Client: What is the target, and where does the binder sit?

Consultant: It is a universal stress protein from Micrococcaceae, possibly one domain of it. The site combines an exposed strand edge, hydrophobic patches on neighboring helices, and the C-terminal tail.

Client: Here is the target: MLGLIPGLGRGGTARGVGVQGVKPVVVGVDGSVASVEALRQARVLAGLMGCPVQALMAWQRPETTWEYLPPAGFSFEEDARTRLADAVAQALGDEMASGVEQVVREGSAARVLREASRGARMLVVGNRGHGGLAGLLLGSVSSAVAAHAACSVLVVHRPAA

And here is the starting design, a 68-residue minibinder: MTEEEILEKGRELVKAFIEALGDPDDFEIEKEEVVPFKPVMPYFRVTVRRKDDPNPYKLRYFLKPPEN

How do they fit together?

Consultant: Every structure and verdict on binding here is computed, not measured. The binder's fourth strand pairs with the target's edge, Lys58, Arg60 and Phe62 making backbone hydrogen bonds to target His157, Val155 and Val153. Its first helix lies against target Gln41, Val44 and Leu48. Each trial alters the baseline, the best design so far.

Client: What happens with R60Y/L63P/E67K?

Consultant: The trial is predicted to be neutral. Tyr60 keeps the backbone bond to target Val155 and adds packing there, while binder Leu59 and Tyr61 lose target Leu154. Positions 63 and 67 make little contact either way. Gains and losses may cancel, and the baseline stays.

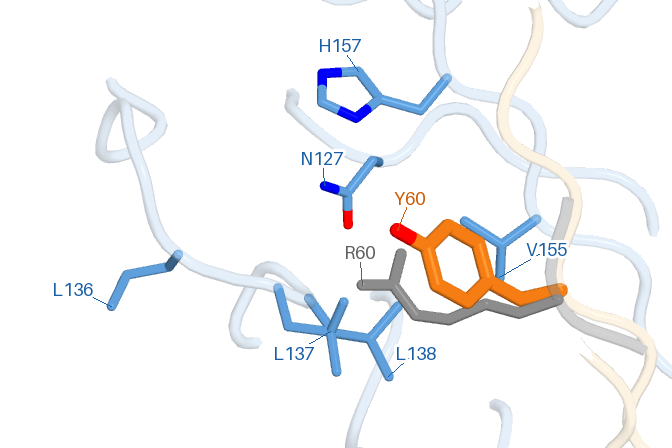
R60Y near target Leu138 and Val155, with the old side chain gray, the new one orange and target residues blue. Throughout, dashed lines are the polar contacts of just the one model drawn; only those that persist from model to model count as bonds in the text.

Client: And R60I/F62R/L63Y?

Consultant: This too is predicted to be neutral, so it is not kept. Ile60 makes the same contacts as arginine. Arg62 retains its backbone bond and target Ala146 but stops packing on Val153 and Val155, and binder Phe37 leaves target Ala146 and Ala147. New packing by binder Tyr61 and Lys64 may compensate.

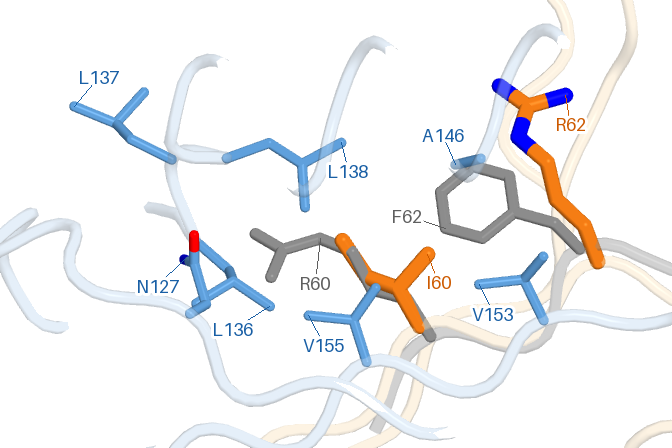
F62R and R60I with target Leu138, Ala146, Val153 and Val155.

Client: How does F17M/D53N/L63F fare?

Consultant: It is computed to be unfavorable. Flexible Met17 extends from target Gln41 to Val44, Leu45 and Leu48, but binder Ala20 loses its packing, and uncharged Asn53 gives up the salt bridge to target Arg158. Phe63 only grazes the target. The missing charge pair plausibly outweighs methionine's wider reach.

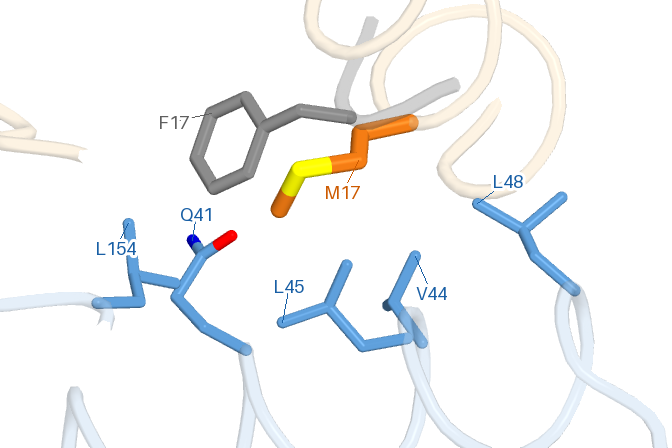
F17M beside target Gln41, Val44, Leu45 and Leu48.

Client: What about A20L/Y57F/L59I?

Consultant: The combination is predicted to be strongly deleterious, with no reliable bound structure. Leucine might crowd target Val44 and Leu48, where Ala20 fits, and Phe57 lacks the hydroxyl available to bond with target Arg158. Ile59 reshapes a side chain resting on target Leu154 and Val156. The causes cannot be separated.

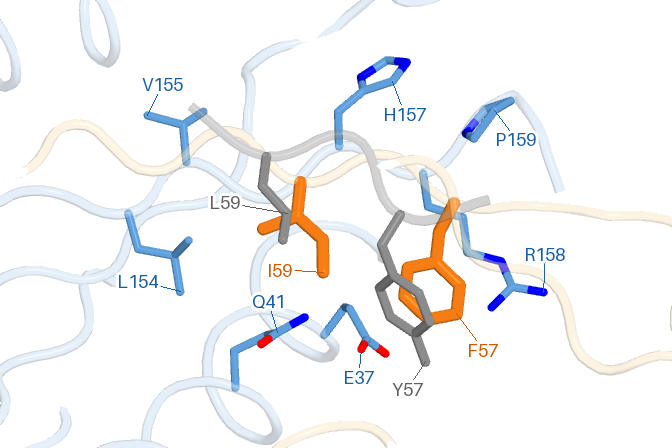
Y57F and L59I near target Glu37, Leu154 and Arg158.

Client: What does Y57W/R60K/K64R do?

Consultant: The predicted effect is neutral. Trp57 still lies against target Arg158 but hydrogen-bonds to Glu37 instead. Arg64 adds bonds to the backbone of target Ala146 and Ala149, while Lys60 loses target Leu138. The extra polar contacts bring no net advance, and the baseline stands.

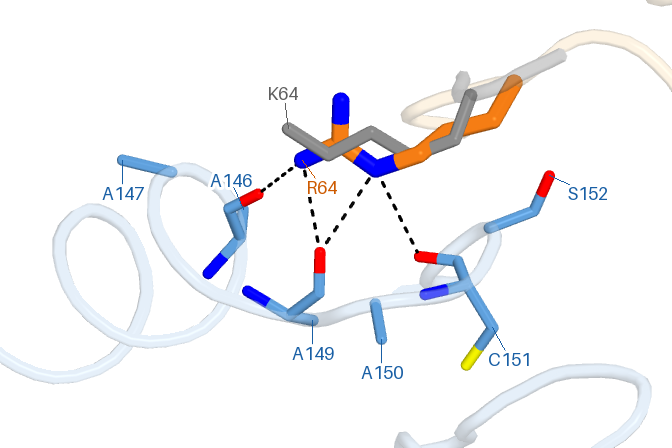
K64R with target Ala146, Ala149, Cys151 and Ser152.

Client: And P56L/R60F/K64S?

Consultant: That is computed to be strongly unfavorable. Leu56 and Ser64 preserve the old contacts, and Phe60 adds packing on target Val155. However, binder Asp53 loses its salt bridge and Asn55 its bond to target Ala160. Removing the rigid proline may loosen the loop that holds the target's tail.

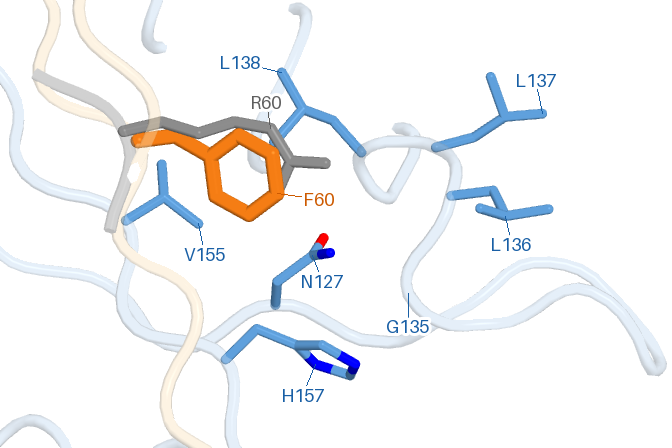
R60F beside target Leu138, Val155 and His157.

Client: How about A20H/P39M/F62I?

Consultant: A strongly deleterious result is predicted. His20 still touches target Val44 and Leu48, and Met39, like the proline, has no lasting contact. Ile62 no longer reaches target Val155, and binder Phe37 comes off target Ala146 and Ala147. Isoleucine may fill this hydrophobic patch less well than a ring.

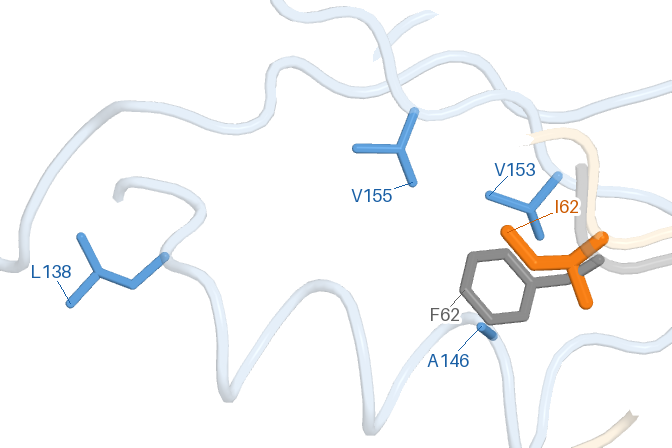
F62I with target Leu138, Ala146, Val153 and Val155.

Client: What comes of P56L/R60F/F62G?

Consultant: It is computed to be very unfavorable, and the binder's placement becomes uncertain. Gly62 has no side chain to cover target Ala146, Val153 and Val155, and glycine tends to destabilize strands. Still, the other two changes already appear in a poorly performing trial, so glycine may not be solely responsible.

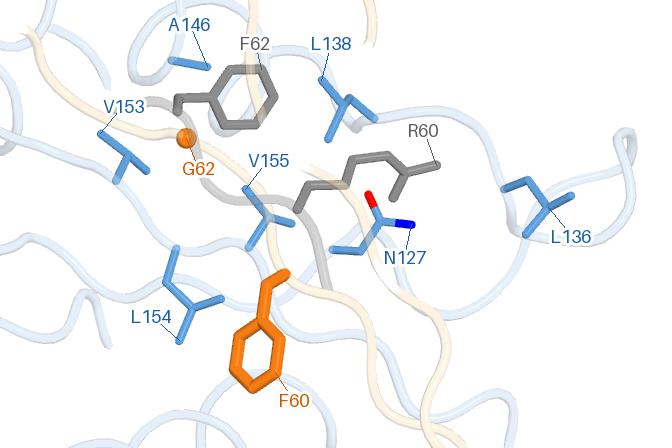
R60F and F62G, overlaid on the earlier design's pose, near target Leu138, Ala146 and Val155.

Client: And L21P/R60F/F62G?

Consultant: Again the change is predicted to be strongly deleterious, without a dependable complex. Binder Pro56 is intact this time, but the ring at 62 is still absent. Pro21 replaces a leucine that only brushes target Gln41, and it could distort the binder's helix.

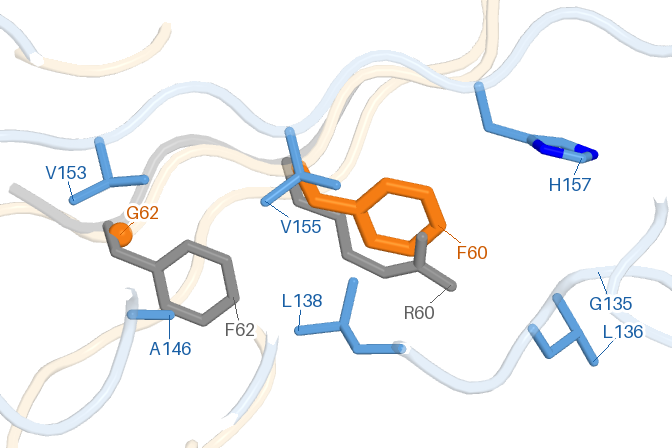
R60F and F62G near target Leu138, Ala146, Val153 and Val155.

Client: Where does Y61F/F62R/L63M land?

Consultant: It is computed to be highly unfavorable, with no trustworthy binding arrangement. Arg62 is tolerated in the earlier combination, so its company seems to matter. There, binder Tyr61 gains contacts with target Ser152 and Val153. Losing its hydroxyl might undermine that compensation, though Met63 differs too.

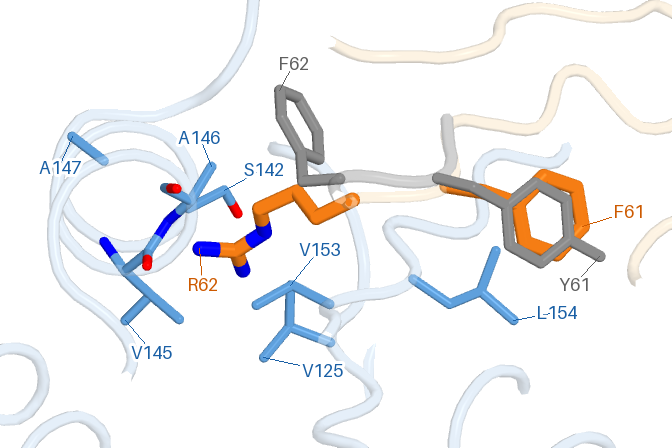
F62R and Y61F, overlaid on the earlier design's pose, near target Ala146, Val153 and Leu154.

Client: What about D53W/L59W/F62V?

Consultant: These changes are predicted to be severely deleterious, leaving the docking unresolved. Trp53 cannot form the salt bridge with target Arg158, Trp59 may be too bulky against target Leu154 and Val156, and Val62 offers less hydrophobic surface. Any of these could contribute.

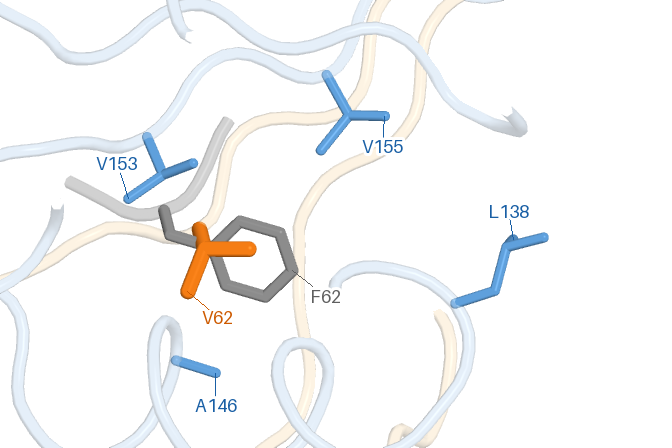
F62V near target Leu138, Ala146, Val153 and Val155.

Client: How does L21N/V40A/E67Q fare?

Consultant: It is predicted to be beneficial and becomes the baseline. Asn21 hydrogen-bonds to target Gln41, which leucine hardly reaches, and one amide is a natural partner for another. Smaller Ala40 withdraws from target Ala147 as binder Pro39 settles against it. Gln67 stays free. The new bond is an appealing explanation, but it is not isolated.

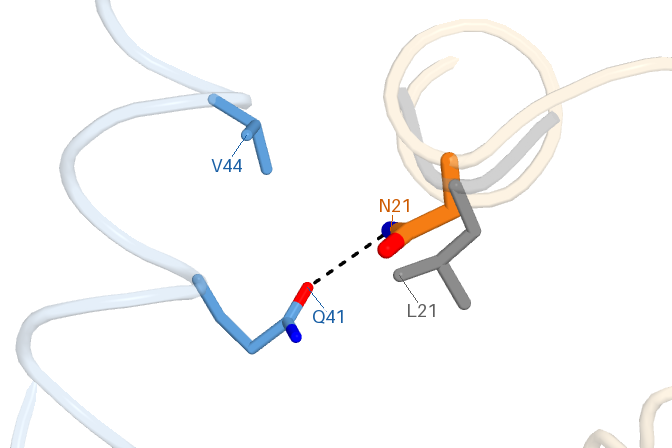
L21N beside target Gln41 and Val44.

Client: On that baseline, what does F17Y/E19I/N55T do?

Consultant: The outcome is computed to be unfavorable. In this baseline, binder Phe17 also touches target Leu45 and Glu19 touches target Leu48, and both contacts disappear. Thr55 still packs on target Arg158 but loses the backbone bond. The grip on both helix and tail seems to loosen, although binder Tyr57 gains target Glu37.

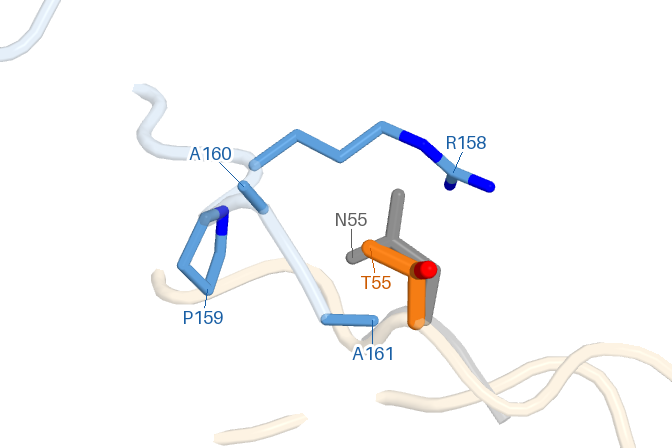
N55T with target Arg158, Pro159, Ala160 and Ala161.

Client: And E19I/Y57S/Q67M?

Consultant: That trial is predicted to be deleterious. Short Ser57 loses tyrosine's hydrogen bond and packing with target Arg158, and binder Pro56 and Lys58 slip off target Pro159. This suggests that a large ring steadies the tail. Ile19 again misses target Leu48 and may share the cost, while Met67 has no stable partner.

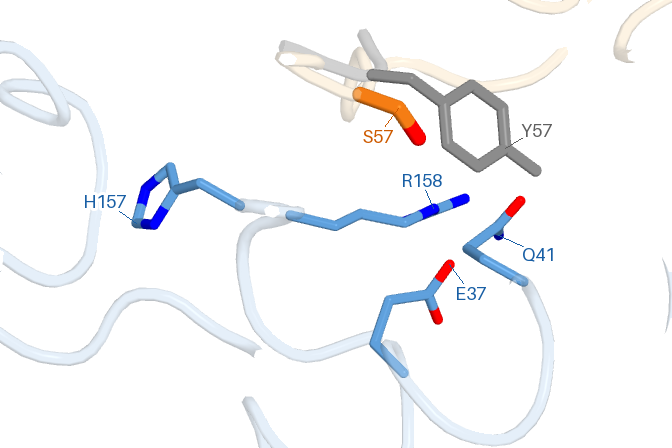
Y57S near target Glu37, His157 and Arg158.

Client: What happens with E19F/D53N/F62D?

Consultant: The set is computed to be strongly unfavorable and gives no credible pose. Asp62 would put a short, charged side chain against nonpolar target Ala146 and Val155, and Asn53 removes the charge facing target Arg158. Both are plausible costs, while the role of Phe19 is unknown.

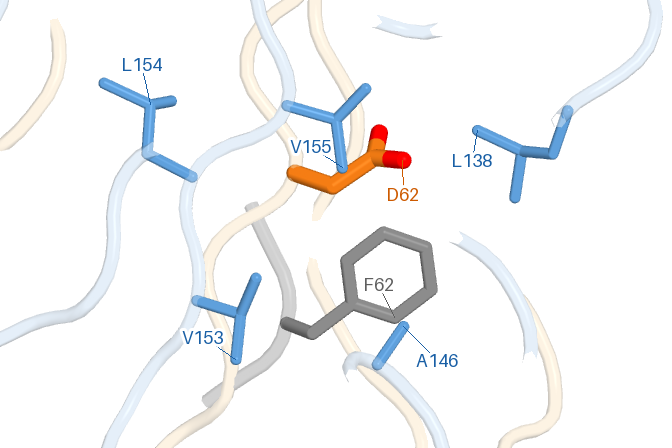
F62D, overlaid on the earlier design's pose, near target Ala146, Val153 and Val155.

Client: And E19D/D53E/F62L?

Consultant: Though chemically conservative, it is predicted to be strongly deleterious. Glu53 keeps the salt bridge, but shorter Asp19 loses target Leu48. Leu62 trades target Val155 for Val153, and binder Phe37 and Pro39 leave the helix carrying target Ala147. Hydrophobicity alone may not replace phenylalanine's shape.

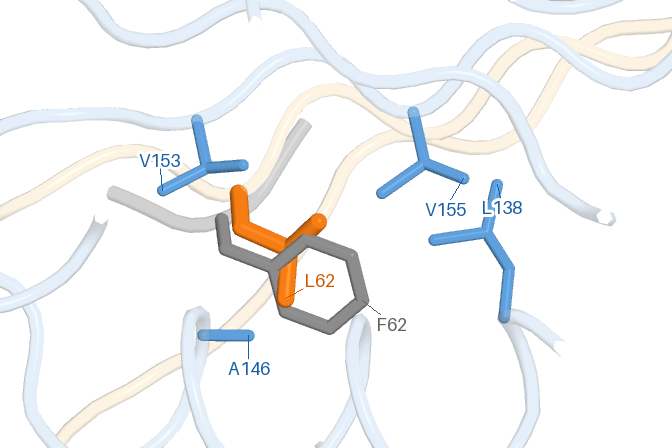
F62L with target Leu138, Ala146, Val153 and Val155.

Client: How about K58R/Y61F/F62L?

Consultant: Here the computed effect is very unfavorable. Arg58 keeps lysine's contacts, while Phe61 loses target Ser152. Leu62 again misses target Val155, and binder Phe37 and Pro39 again detach. The repetition points toward Leu62, although Phe37 also detaches in the neutral Arg62 trial, so that loss is not the whole explanation.

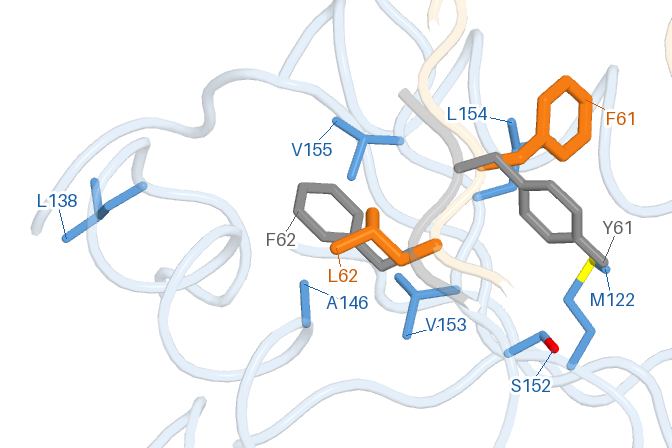
F62L and Y61F near target Ala146, Ser152, Leu154 and Val155.

Client: What does A20G/N55I/Y57W do?

Consultant: It is computed to be favorable, and all three changes carry forward. Trp57 hydrogen-bonds to target Glu37 and packs on both Glu37 and Arg158. Ile55 keeps the backbone bond to target Arg158 and adds nonpolar contact with Ala161. Gly20 nearly lets go of target Val44 and Leu48, while binder Leu13 gains target Leu45. Since Trp57 also appears in a neutral trial, the benefit may depend on the combination.

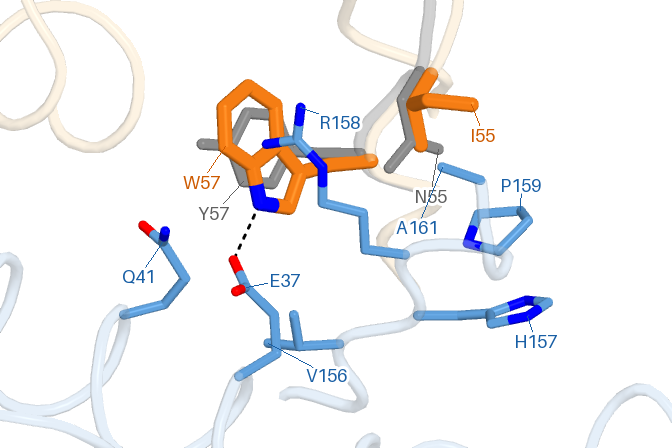
Y57W and N55I with target Glu37, Arg158 and Ala161.

Client: And from there, K58F/R60K/K64R?

Consultant: The prediction is neutral, so the baseline holds. Phe58 packs on target Ala134, His157 and Pro159. Lys60 bonds to the backbone of target Gly135, and Arg64 to that of Ala146, Ala147 and Ala149. Meanwhile binder Leu13 loses target Leu45 and Leu154, and Pro56 loses target Pro159, which may offset the gains.

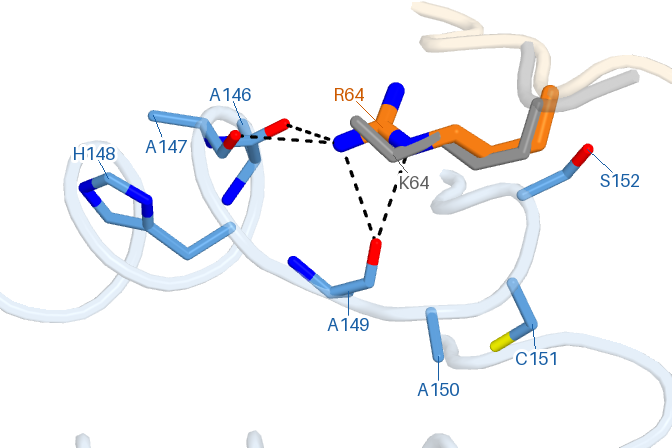
K64R with target Ala146, Ala147, Ala149 and Ser152.

Client: Which design is best overall?

Consultant: The one carrying A20G/L21N/V40A/N55I/Y57W/E67Q, with a confidently modelled interface and better predicted binding than the start. Its sequence is: MTEEEILEKGRELVKAFIEGNGDPDDFEIEKEEVVPFKPAMPYFRVTVRRKDDPIPWKLRYFLKPPQN

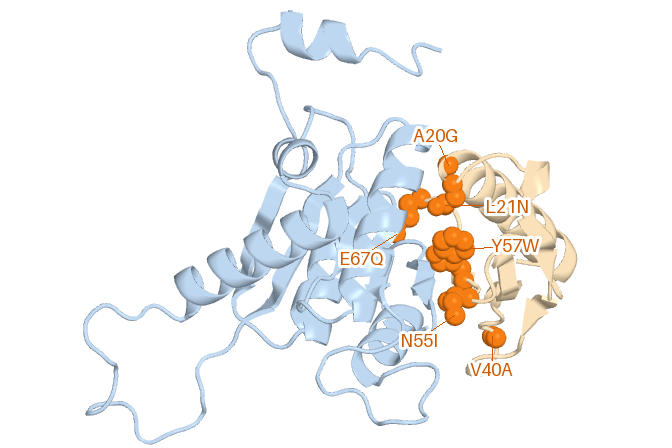
The whole final complex, target pale blue and binder pale orange, with side chains that differ from the start as orange spheres.

Client: So what does this target want from a binder?

Consultant: The predictions favor a strand paired through binder positions 58, 60 and 62, with Leu59 on target Val156, Tyr61 on target Met122 and Leu154, and Phe62 on target Ala146 and Val155. Binder Phe37 completes the packing over target Ala146 and Ala147.

Around target Arg158, they favor an acid at 53, proline at 56 and a large aromatic with a hydrogen-bond donor at 57, with isoleucine fitting at 55. On the binder's helix, they favor hydrophobic Leu13 and Phe17, a small residue at 20, and an amide at 21 facing target Gln41. Positions 58, 60, 63, 64 and 67 tolerate some substitutions without a net predicted gain.

The main thing to avoid is replacing Phe62: every such trial is computed to be strongly unfavorable except one with arginine. Removing the charge at 53, the hydroxyl at 61 or Glu19 also accompanies poorer predictions, as does enlarging position 20. Because the changes come in groups, these remain inferred preferences.